Designing a nanobody against ribosomal protein uL24

The site on this target, large ribosomal subunit protein uL24 from the Parcubacteria group, poses a problem of mixed chemistry. Its strands expose hydrophobic side chains beside charged ones, along with backbone groups that need hydrogen-bond partners. A binder has to cover the oily surface without stranding the polar groups. All structures here are models, and the effects on binding are estimates that no experiment has tested.

The target sequence is: MNFKSGEQVIIIKGQSRGKKGKILQVFPKKNLVVVEGVNERTRHIRNRRGRDKGQKVSFFAPLNVANVMLFCSKCNKPRRNKIFVSTDGKKQKVCVKCNSVFGI

The starting nanobody is: QVQLQESGGGLVQPGGSLRLSCAASGSTVILDRMGWYRQAPGKQRELVAAIMSGGGTSYADSVKGRFTISRDNAKNTVYLQMNSLKPEDTAVYYCTAVDFETDRGYWGQGTQVTVSS

The predicted pose of the binder on its target:
């Protein structure tokens, strides 16, 4: 899984194509991600005896990772990443075109 | 089968703090998303904050920097720390949860938060 929570992505396939958002959760084994603002679904409360008839919960449902790419805010485009190793040995994902760090 | 029970609401002065808790019972799995909605009298319900099982958070713009959502997955419990409370935060706060595997959402009974002098 090349994606981590907190990274900015853009949807490249499907009904949500073109939408951007922050990854809220990754499911590496299932190749799914949850992206803020994308794939919103609404579910009703199951049969309970309360007075709150018709209450709903909305959430951003998982998407397949094949539908998303990292989004470079400097290039303002979906971009692939490469790994940059700083002088202290820390690894960072950087945009292949402009070398800006993803997640900043 | 999943039931959500809120606690921690009450009356507080402007500038004050409250901590809401919501425990989920009847689930054998960690709920994928837990969160809080609120509804003031005469207003539509609005999402306040949500947190994923892995810790990713989302906040309404009106509460960013003042409210913090957190969870304890071992207890299936979500918390909302509310600081710098304003009169416009007055509402019934509802705990919510979503289980992606069953595609089901759950909603608590609500706890009243009142911010008034």
């Amino acid at each position: 899984m090349n994606f981590k929570s907190g990274e900015q992505v853009i949807i490249i396939k499907g009904q949500s194509r073109g939408k951007k958002g922050k990854i809220l959760q990754v499911f590496p084994k299932k190749n799914l991600v949850v992206v803020e603002g994308v794939n919103e679904r609404t579910r009703h409360i199951r049969n309970r005896r309360g007075r709150d008839k018709g209450q709903k919960v909305s959430f951003f449902a998982p998407l397949n990772v094949a539908n998303v790419m990292l989004f470079c805010s400097k290039c303002n485009k979906p971009r692939r990443n490469k790994i940059f190793v700083s002088t202290d040995g820390k690894k960072q994902k950087v945009c292949v075109k402009c070398n800006s760090v993803f997640g900043i | 089968q999943v039931q959500l029970q809120e606690s921690g609401g009450g009356l507080v002065q402007p500038g004050g703090s409250l901590r809401l808790s919501c425990a989920a019972s009847g689930s054998t799995v960690i709920l994928d998303r837990m969160g809080w909605y609120r509804q003031a009298p005469g207003k539509q319900r609005e999402l306040v904050a949500a947190i994923m099982s892995g810790g990713g958070t989302s906040y309404a713009d009106s509460v960013k920097g003042r409210f913090t959502i957190s969870r304890d997955n071992a207890k299936n419990t979500v918390y909302l720390q509310m600081n710098s409370l304003k009169p416009e935060d007055t509402a019934v706060y509802y705990c919510t949860a979503v289980d992606f595997e069953t595609d089901r959402g759950y909603w608590g009974q609500g706890t009243q938060v009142t911010v008034s002098s």

Residues are numbered sequentially along each chain, with no antibody numbering scheme. Each round mutates the parent sequence, the best design so far, and is compared with it.

Round 1 combines F100L, G105E and Y106R in CDR3, and the predicted effect is strongly negative. In the parent, Phe100 lies against the target's Phe27, Val34, Phe59 and Pro62, while Gly105 only grazes the target and Tyr106 has no lasting contact. The variant cannot be placed with confidence. Leucine may cover this hydrophobic patch less well than a flat ring, but two new charges arrive with it.

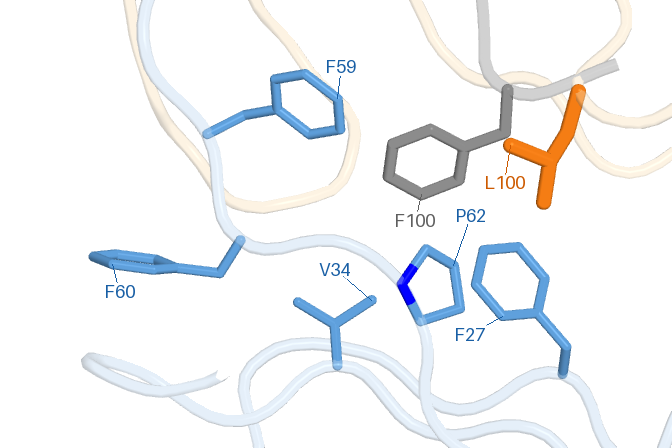
F100L beside the target's Phe27, Val34, Phe59 and Pro62, with the old side chain gray, the new one orange and target residues blue. Here and below, any dashes link polar atoms that lie close in one sampled model; a bond that most other predictions lack is treated as absent in the text.

Round 2, with G54S and G55V in CDR2 and E101D in CDR3, is predicted to bind worse. The parent's Gly54 backbone hydrogen-bonds to target Gln25, which Gly55 brushes, and Glu101 forms a salt bridge with target Lys30. No reliable pose emerges. Replacing glycines may strain the turn, and the shorter aspartate may not reach the lysine.

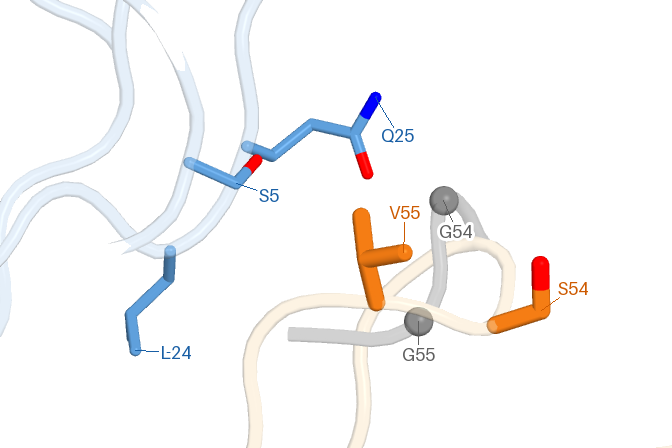
G54S and G55V, overlaid on the parent's pose, near target Leu24 and Gln25.

Round 3 introduces G56T, Y59F and V98T, and predicted binding is greatly reduced. The binder's Gly56 and Tyr59 are marginal to the interface, but Val98 rests on the target's Val57 and Phe59. Threonine keeps valine's shape while bringing a hydroxyl to that oily surface, a possible cost that the uncertain model cannot confirm.

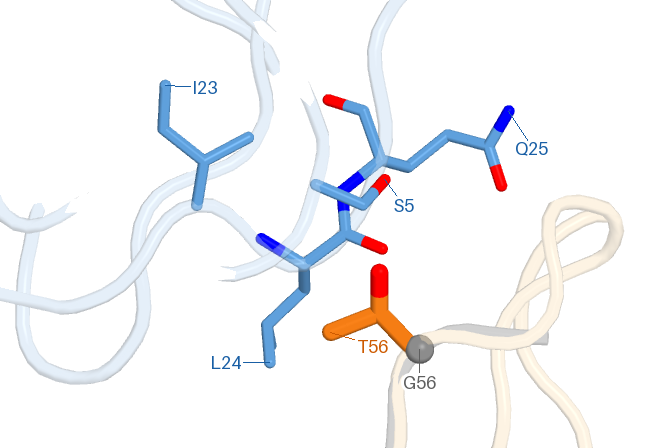
G56T, overlaid on the parent's pose, near target Leu24 and Gln25.

In round 4, F100Y with Y106I is far inferior by the score. Tyrosine preserves the ring at binder position 100, yet the model finds no convincing placement. The patch around target Phe27 and Phe59 may not accommodate a hydroxyl, or losing Tyr106 may disturb the binder's loop.

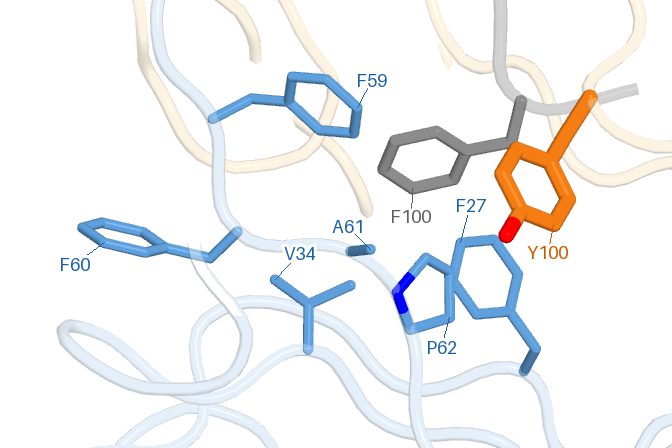
F100Y among target Phe27, Val34, Phe59 and Pro62.

Round 5 brings S53N, G56F and F100P, with a large negative predicted effect and no dependable pose. The parent's Ser53 and Gly56 only skim target Gln25 and Leu24, respectively. Proline removes the Phe100 ring and constrains the CDR3 backbone, either of which could matter, as could the added bulk in CDR2.

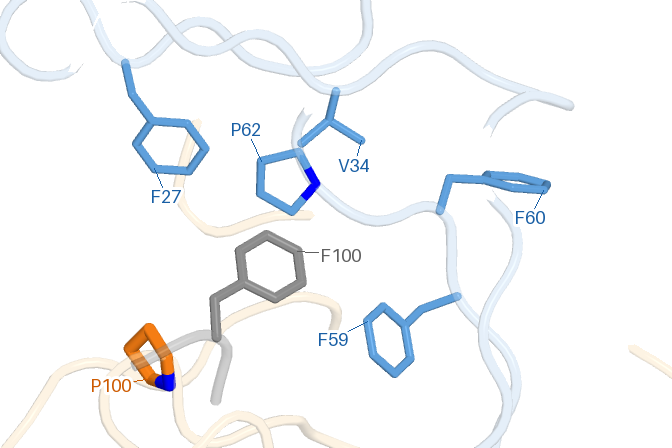
F100P, overlaid on the parent's pose, near target Phe27, Phe59 and Pro62.

Round 6 pairs S58N with F100L and is inferior by the score. The mutations replace the binder's Ser58, a CDR2 residue hydrogen-bonded to target Glu36, and the Phe100 ring, leaving the pose unresolved. Every replacement of Phe100 so far accompanies a loss, although none is tested alone.

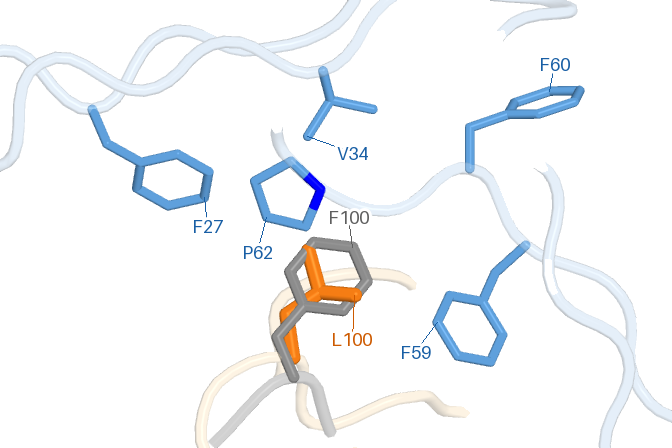
F100L beside target Phe27, Val34, Phe59 and Pro62.

With D32E and T57P, round 7 is predicted to bind much worse. Asp32 in CDR1 just reaches target Phe27, and Thr57 in CDR2 lightly touches target Lys22, Leu24 and Glu36. Such faint contacts do not explain the loss of a credible pose. Proline, which lacks a backbone NH, might distort CDR2.

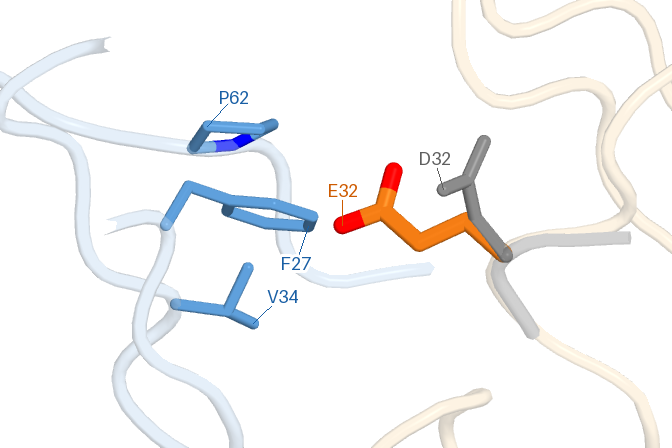
D32E, overlaid on the parent's pose, near target Phe27, Val34 and Pro62.

Round 8 makes the single mutation S58R, and predicted binding is sharply reduced. Arginine looks like a natural salt-bridge partner for target Glu36, to which the serine hydrogen-bonds, but the model settles on no trustworthy arrangement. A long, charged side chain may fit poorly between that glutamate and its hydrophobic neighbors.

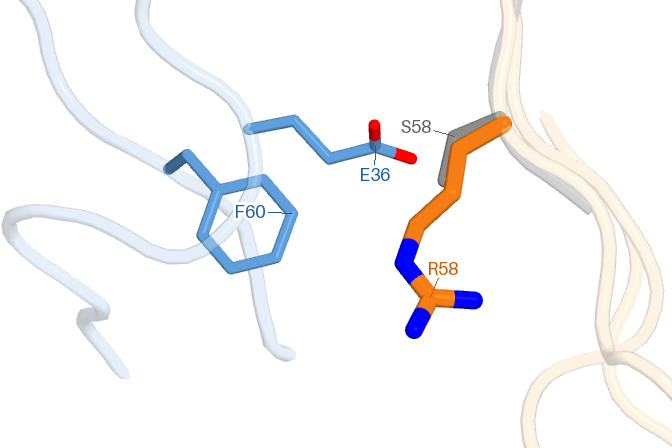
S58R, overlaid on the parent's pose, beside target Glu36 and Phe60.

In round 9, R104Q alone has a strongly negative predicted effect. Arg104 in CDR3 has no persistent contact with the target, and the variant has no secure pose, so the contacts offer no explanation.

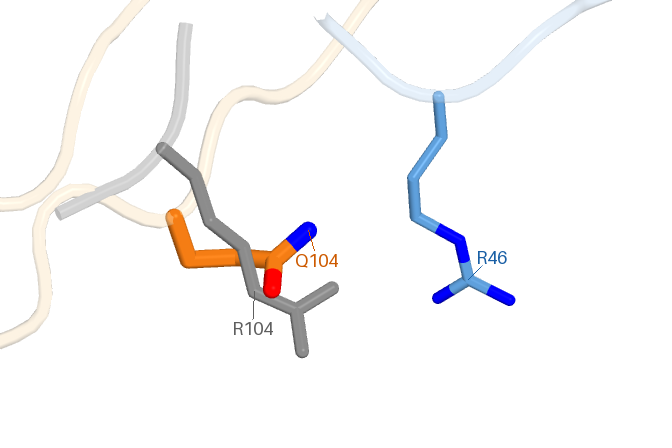
R104Q near target Arg46.

Round 10 tests S53G, which is far inferior by the score. The binder's Ser53 makes only glancing contact with target Gln25, yet without it the placement becomes uncertain. Glycine's flexibility may loosen the turn that presents the binder's Gly54 backbone to that glutamine.

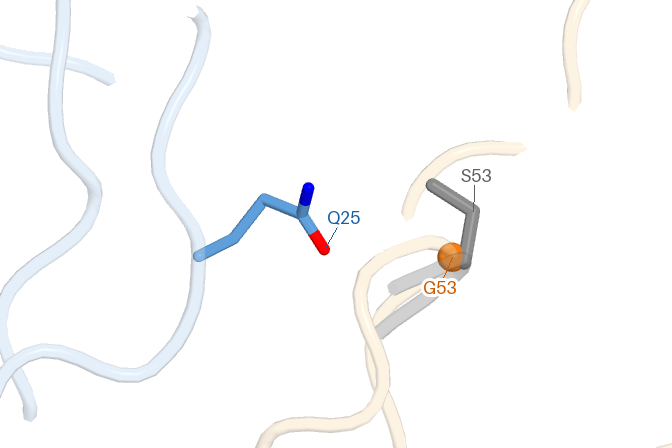
S53G, overlaid on the parent's pose, beside target Gln25.

Round 11, T96E, is predicted to bind worse. Thr96, at the base of CDR3, sits against target Val57. The variant has no reliable pose, but a plausible inference is that a carboxylate loses water here without gaining a charged partner.

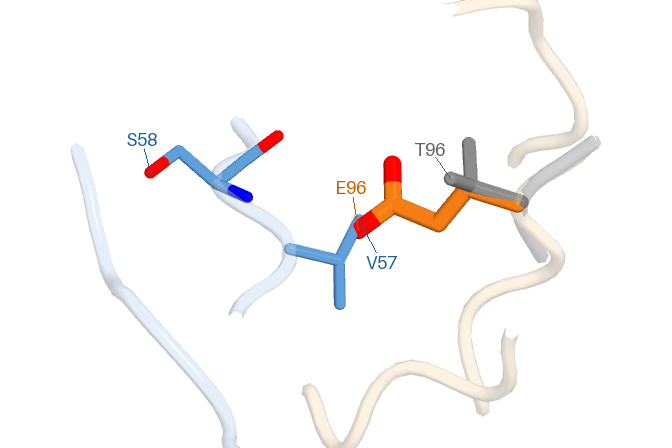
T96E, overlaid on the parent's pose, near target Val57 and Ser58.

Round 12 combines T96F, V98Y and R104D, and predicted binding is essentially unchanged. Phe96 keeps the contact with target Val57 and adds Ile45. Tyr98 keeps target Phe59 and trades Val57 for Ile45, while Asp104, like the arginine, makes no steady contact.

The binder also shifts. Its Asp32 meets target Phe27, Tyr106 meets target Arg48, and Trp107 hydrogen-bonds to the backbone of target Ile45. In exchange, its Arg33 and Tyr37 lose their hydrogen bonds to the backbone of target Ser58, and Asp103 stops packing against target Arg43. Gains and losses appear to cancel, and Arg104 is evidently replaceable in this setting. The starting sequence remains the parent.

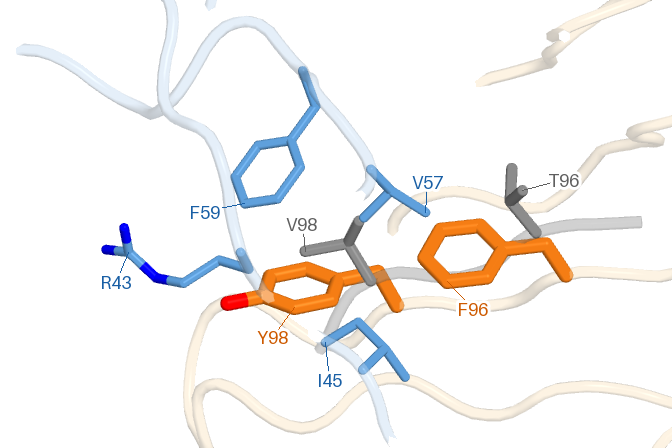
T96F and V98Y beside target Arg43, Ile45, Val57 and Phe59.

Round 13 makes the mutation S58Y, and predicted binding is improved. Where the binder's serine offers a hydrogen bond to target Glu36, tyrosine lies against Leu24, Glu36 and Phe60. Given the result with arginine, size alone seems insufficient. A neutral ring probably suits this spot because it covers the hydrophobic residues on either side of the glutamate. S58Y joins the parent sequence.

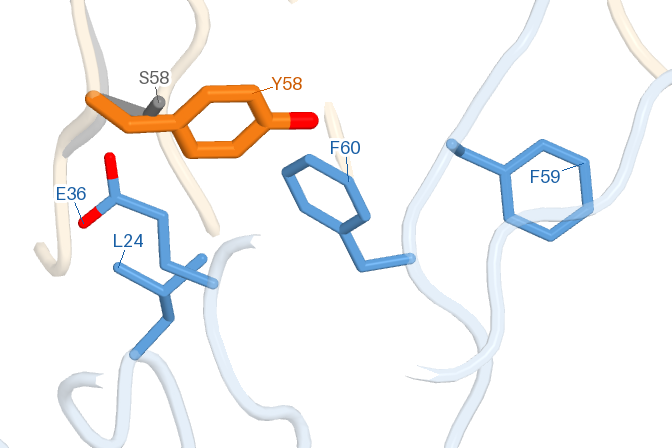
S58Y among target Leu24, Glu36 and Phe60.

In round 14, Y58F, D103Y and Y106F together have a negative predicted effect. The binder's Phe58 retains target Glu36 and Phe60 but loses Leu24. Tyr103 packs against target Arg43, Phe59 and Pro62, giving up the aspartate's salt bridge to Arg43. Phe106 grazes target Ile45, as the tyrosine does in this parent, and Phe100 loses target Val34. The new aromatic packing apparently fails to repay these losses, whose separate costs are unknown.

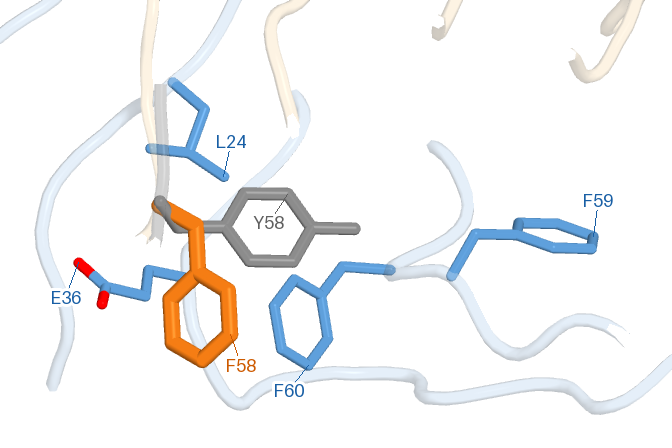
Y58F beside target Leu24, Glu36 and Phe60.

Round 15, carrying D32R, R33N and Y106D, is predicted to bind far worse. The binder's Asp32 and Tyr106 are peripheral, but Arg33 in CDR1 hydrogen-bonds to the backbone of target Ser58 and leans on Phe59. Asparagine may be too short to do the same. With charges changed at all three positions and no firm pose, the cause stays open.

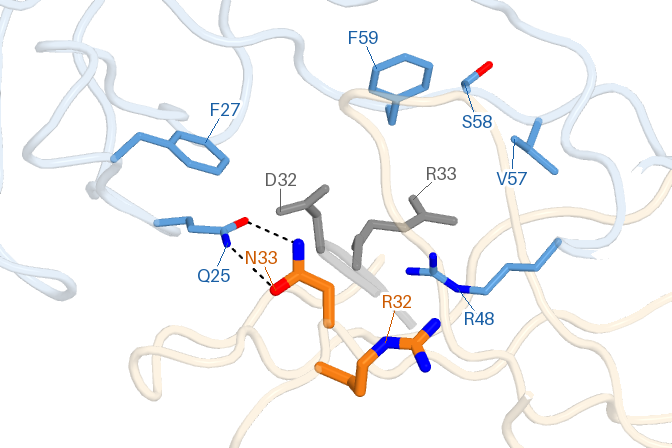
D32R and R33N near target Phe27, Ser58 and Phe59.

Round 16 introduces R33W, E101G and G105N, and the variant is far inferior by the score. A rigid indole replaces the arginine that reaches the target's backbone, glycine removes the salt-bridge partner of target Lys30, and asparagine adds a polar group near target Ile45 and Val57. Any of these could contribute, and the model yields no clear placement.

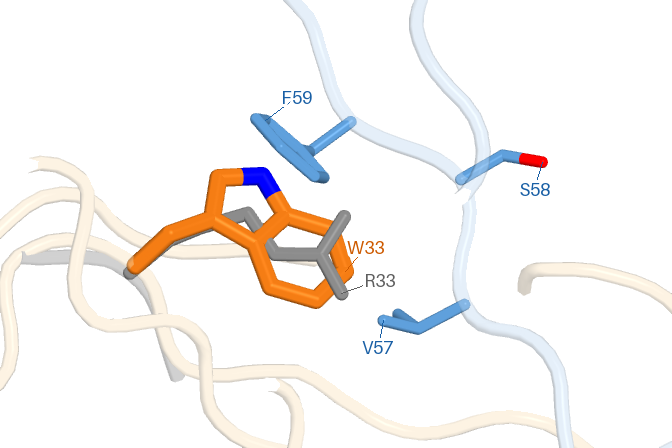
R33W, overlaid on the parent's pose, near target Val57, Ser58 and Phe59.

Round 17 makes M52L and T57A in CDR2, and the predicted effect is positive. Leu52 covers the same target residues as methionine: Leu24, Gln25 and Val34. Ala57 still brushes target Leu24 but no longer Lys22, and the binder's Tyr37 loses its packing on target Val57. These contacts do not explain the gain, though the less flexible leucine may pay a smaller entropic price for the same fit. Both mutations are carried forward.

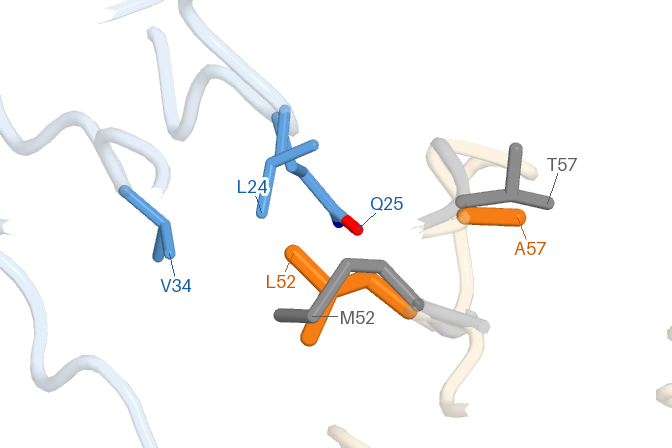
M52L and T57A near target Leu24, Gln25 and Val34.

Round 18, with R33Q, D103E and G105P, is superior by the score. Gln33 preserves the hydrogen bond to the backbone of target Ser58 and packs on Phe59, a contact the arginine lacks in this parent. Glu103, one methylene longer than aspartate, forms salt bridges with target Arg41 as well as Arg43 and also lies against Phe59. Pro105 rests on target Arg43, Ile45 and Val57, where glycine only skims Ile45, and the binder's Tyr37 regains target Val57.

Longer reach, a stiffer loop and less positive charge facing a basic target could all help, but their shares cannot be separated. All three mutations are kept.

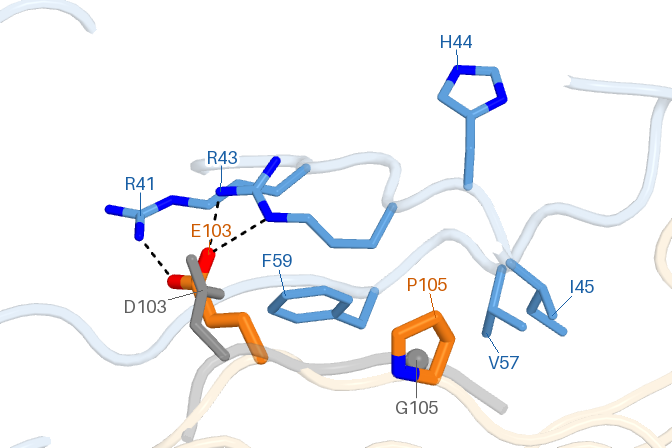
D103E and G105P beside target Arg41, Arg43, Ile45, Val57 and Phe59.

This is the best design overall, carrying R33Q, M52L, T57A, S58Y, D103E and G105P. It is predicted to bind far better than the start, and its interface is modeled with confidence.

The final sequence is: QVQLQESGGGLVQPGGSLRLSCAASGSTVILDQMGWYRQAPGKQRELVAAILSGGGAYYADSVKGRFTISRDNAKNTVYLQMNSLKPEDTAVYYCTAVDFETERPYWGQGTQVTVSS

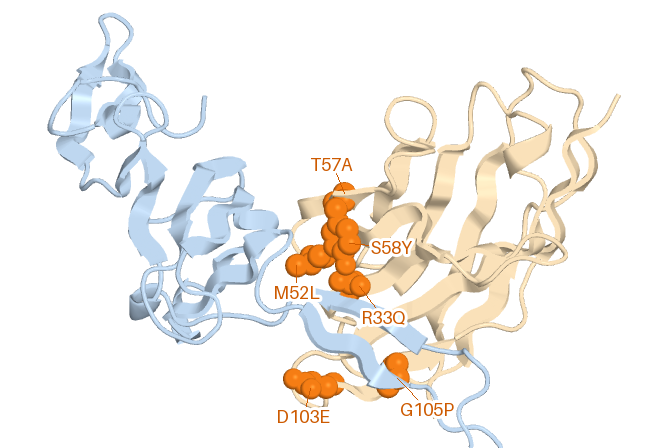
The final complex, with the target pale blue, the binder pale orange and side chains that differ from the start as orange spheres.

The predictions favor a binder that covers the target's hydrophobic strands with nonpolar side chains. Phe100 lies on target Phe27, Phe59 and Pro62, while Thr96, Val98, Pro105 and framework Trp107 gather around target Val57. In CDR2, Leu52 covers target Leu24 and Val34, and Tyr58 spans target Leu24, Glu36 and Phe60. That tyrosine is the only gain traced to a single mutation.

Around this packing, the models favor polar groups with the right reach. The binder's Gln33 and Tyr37 hydrogen-bond to the backbone of target Ser58, its Ser53 and Gly54 engage target Gln25, and framework Arg45 bonds to the backbone of target Gly54. An acidic side chain at binder position 103 pairs with the target's arginines, with glutamate reaching both Arg41 and Arg43.

Taken singly, arginine at binder position 58, glutamate at 96, glycine at 53 and glutamine at 104 are all disfavored in the starting design. Replacing Phe100 also looks unwise, though that evidence comes only from combined mutations. The predictions favor keeping the backbone hydrogen bonds, extending the packing around them, and placing charge where it can reach a partner without intruding on the hydrophobic surface.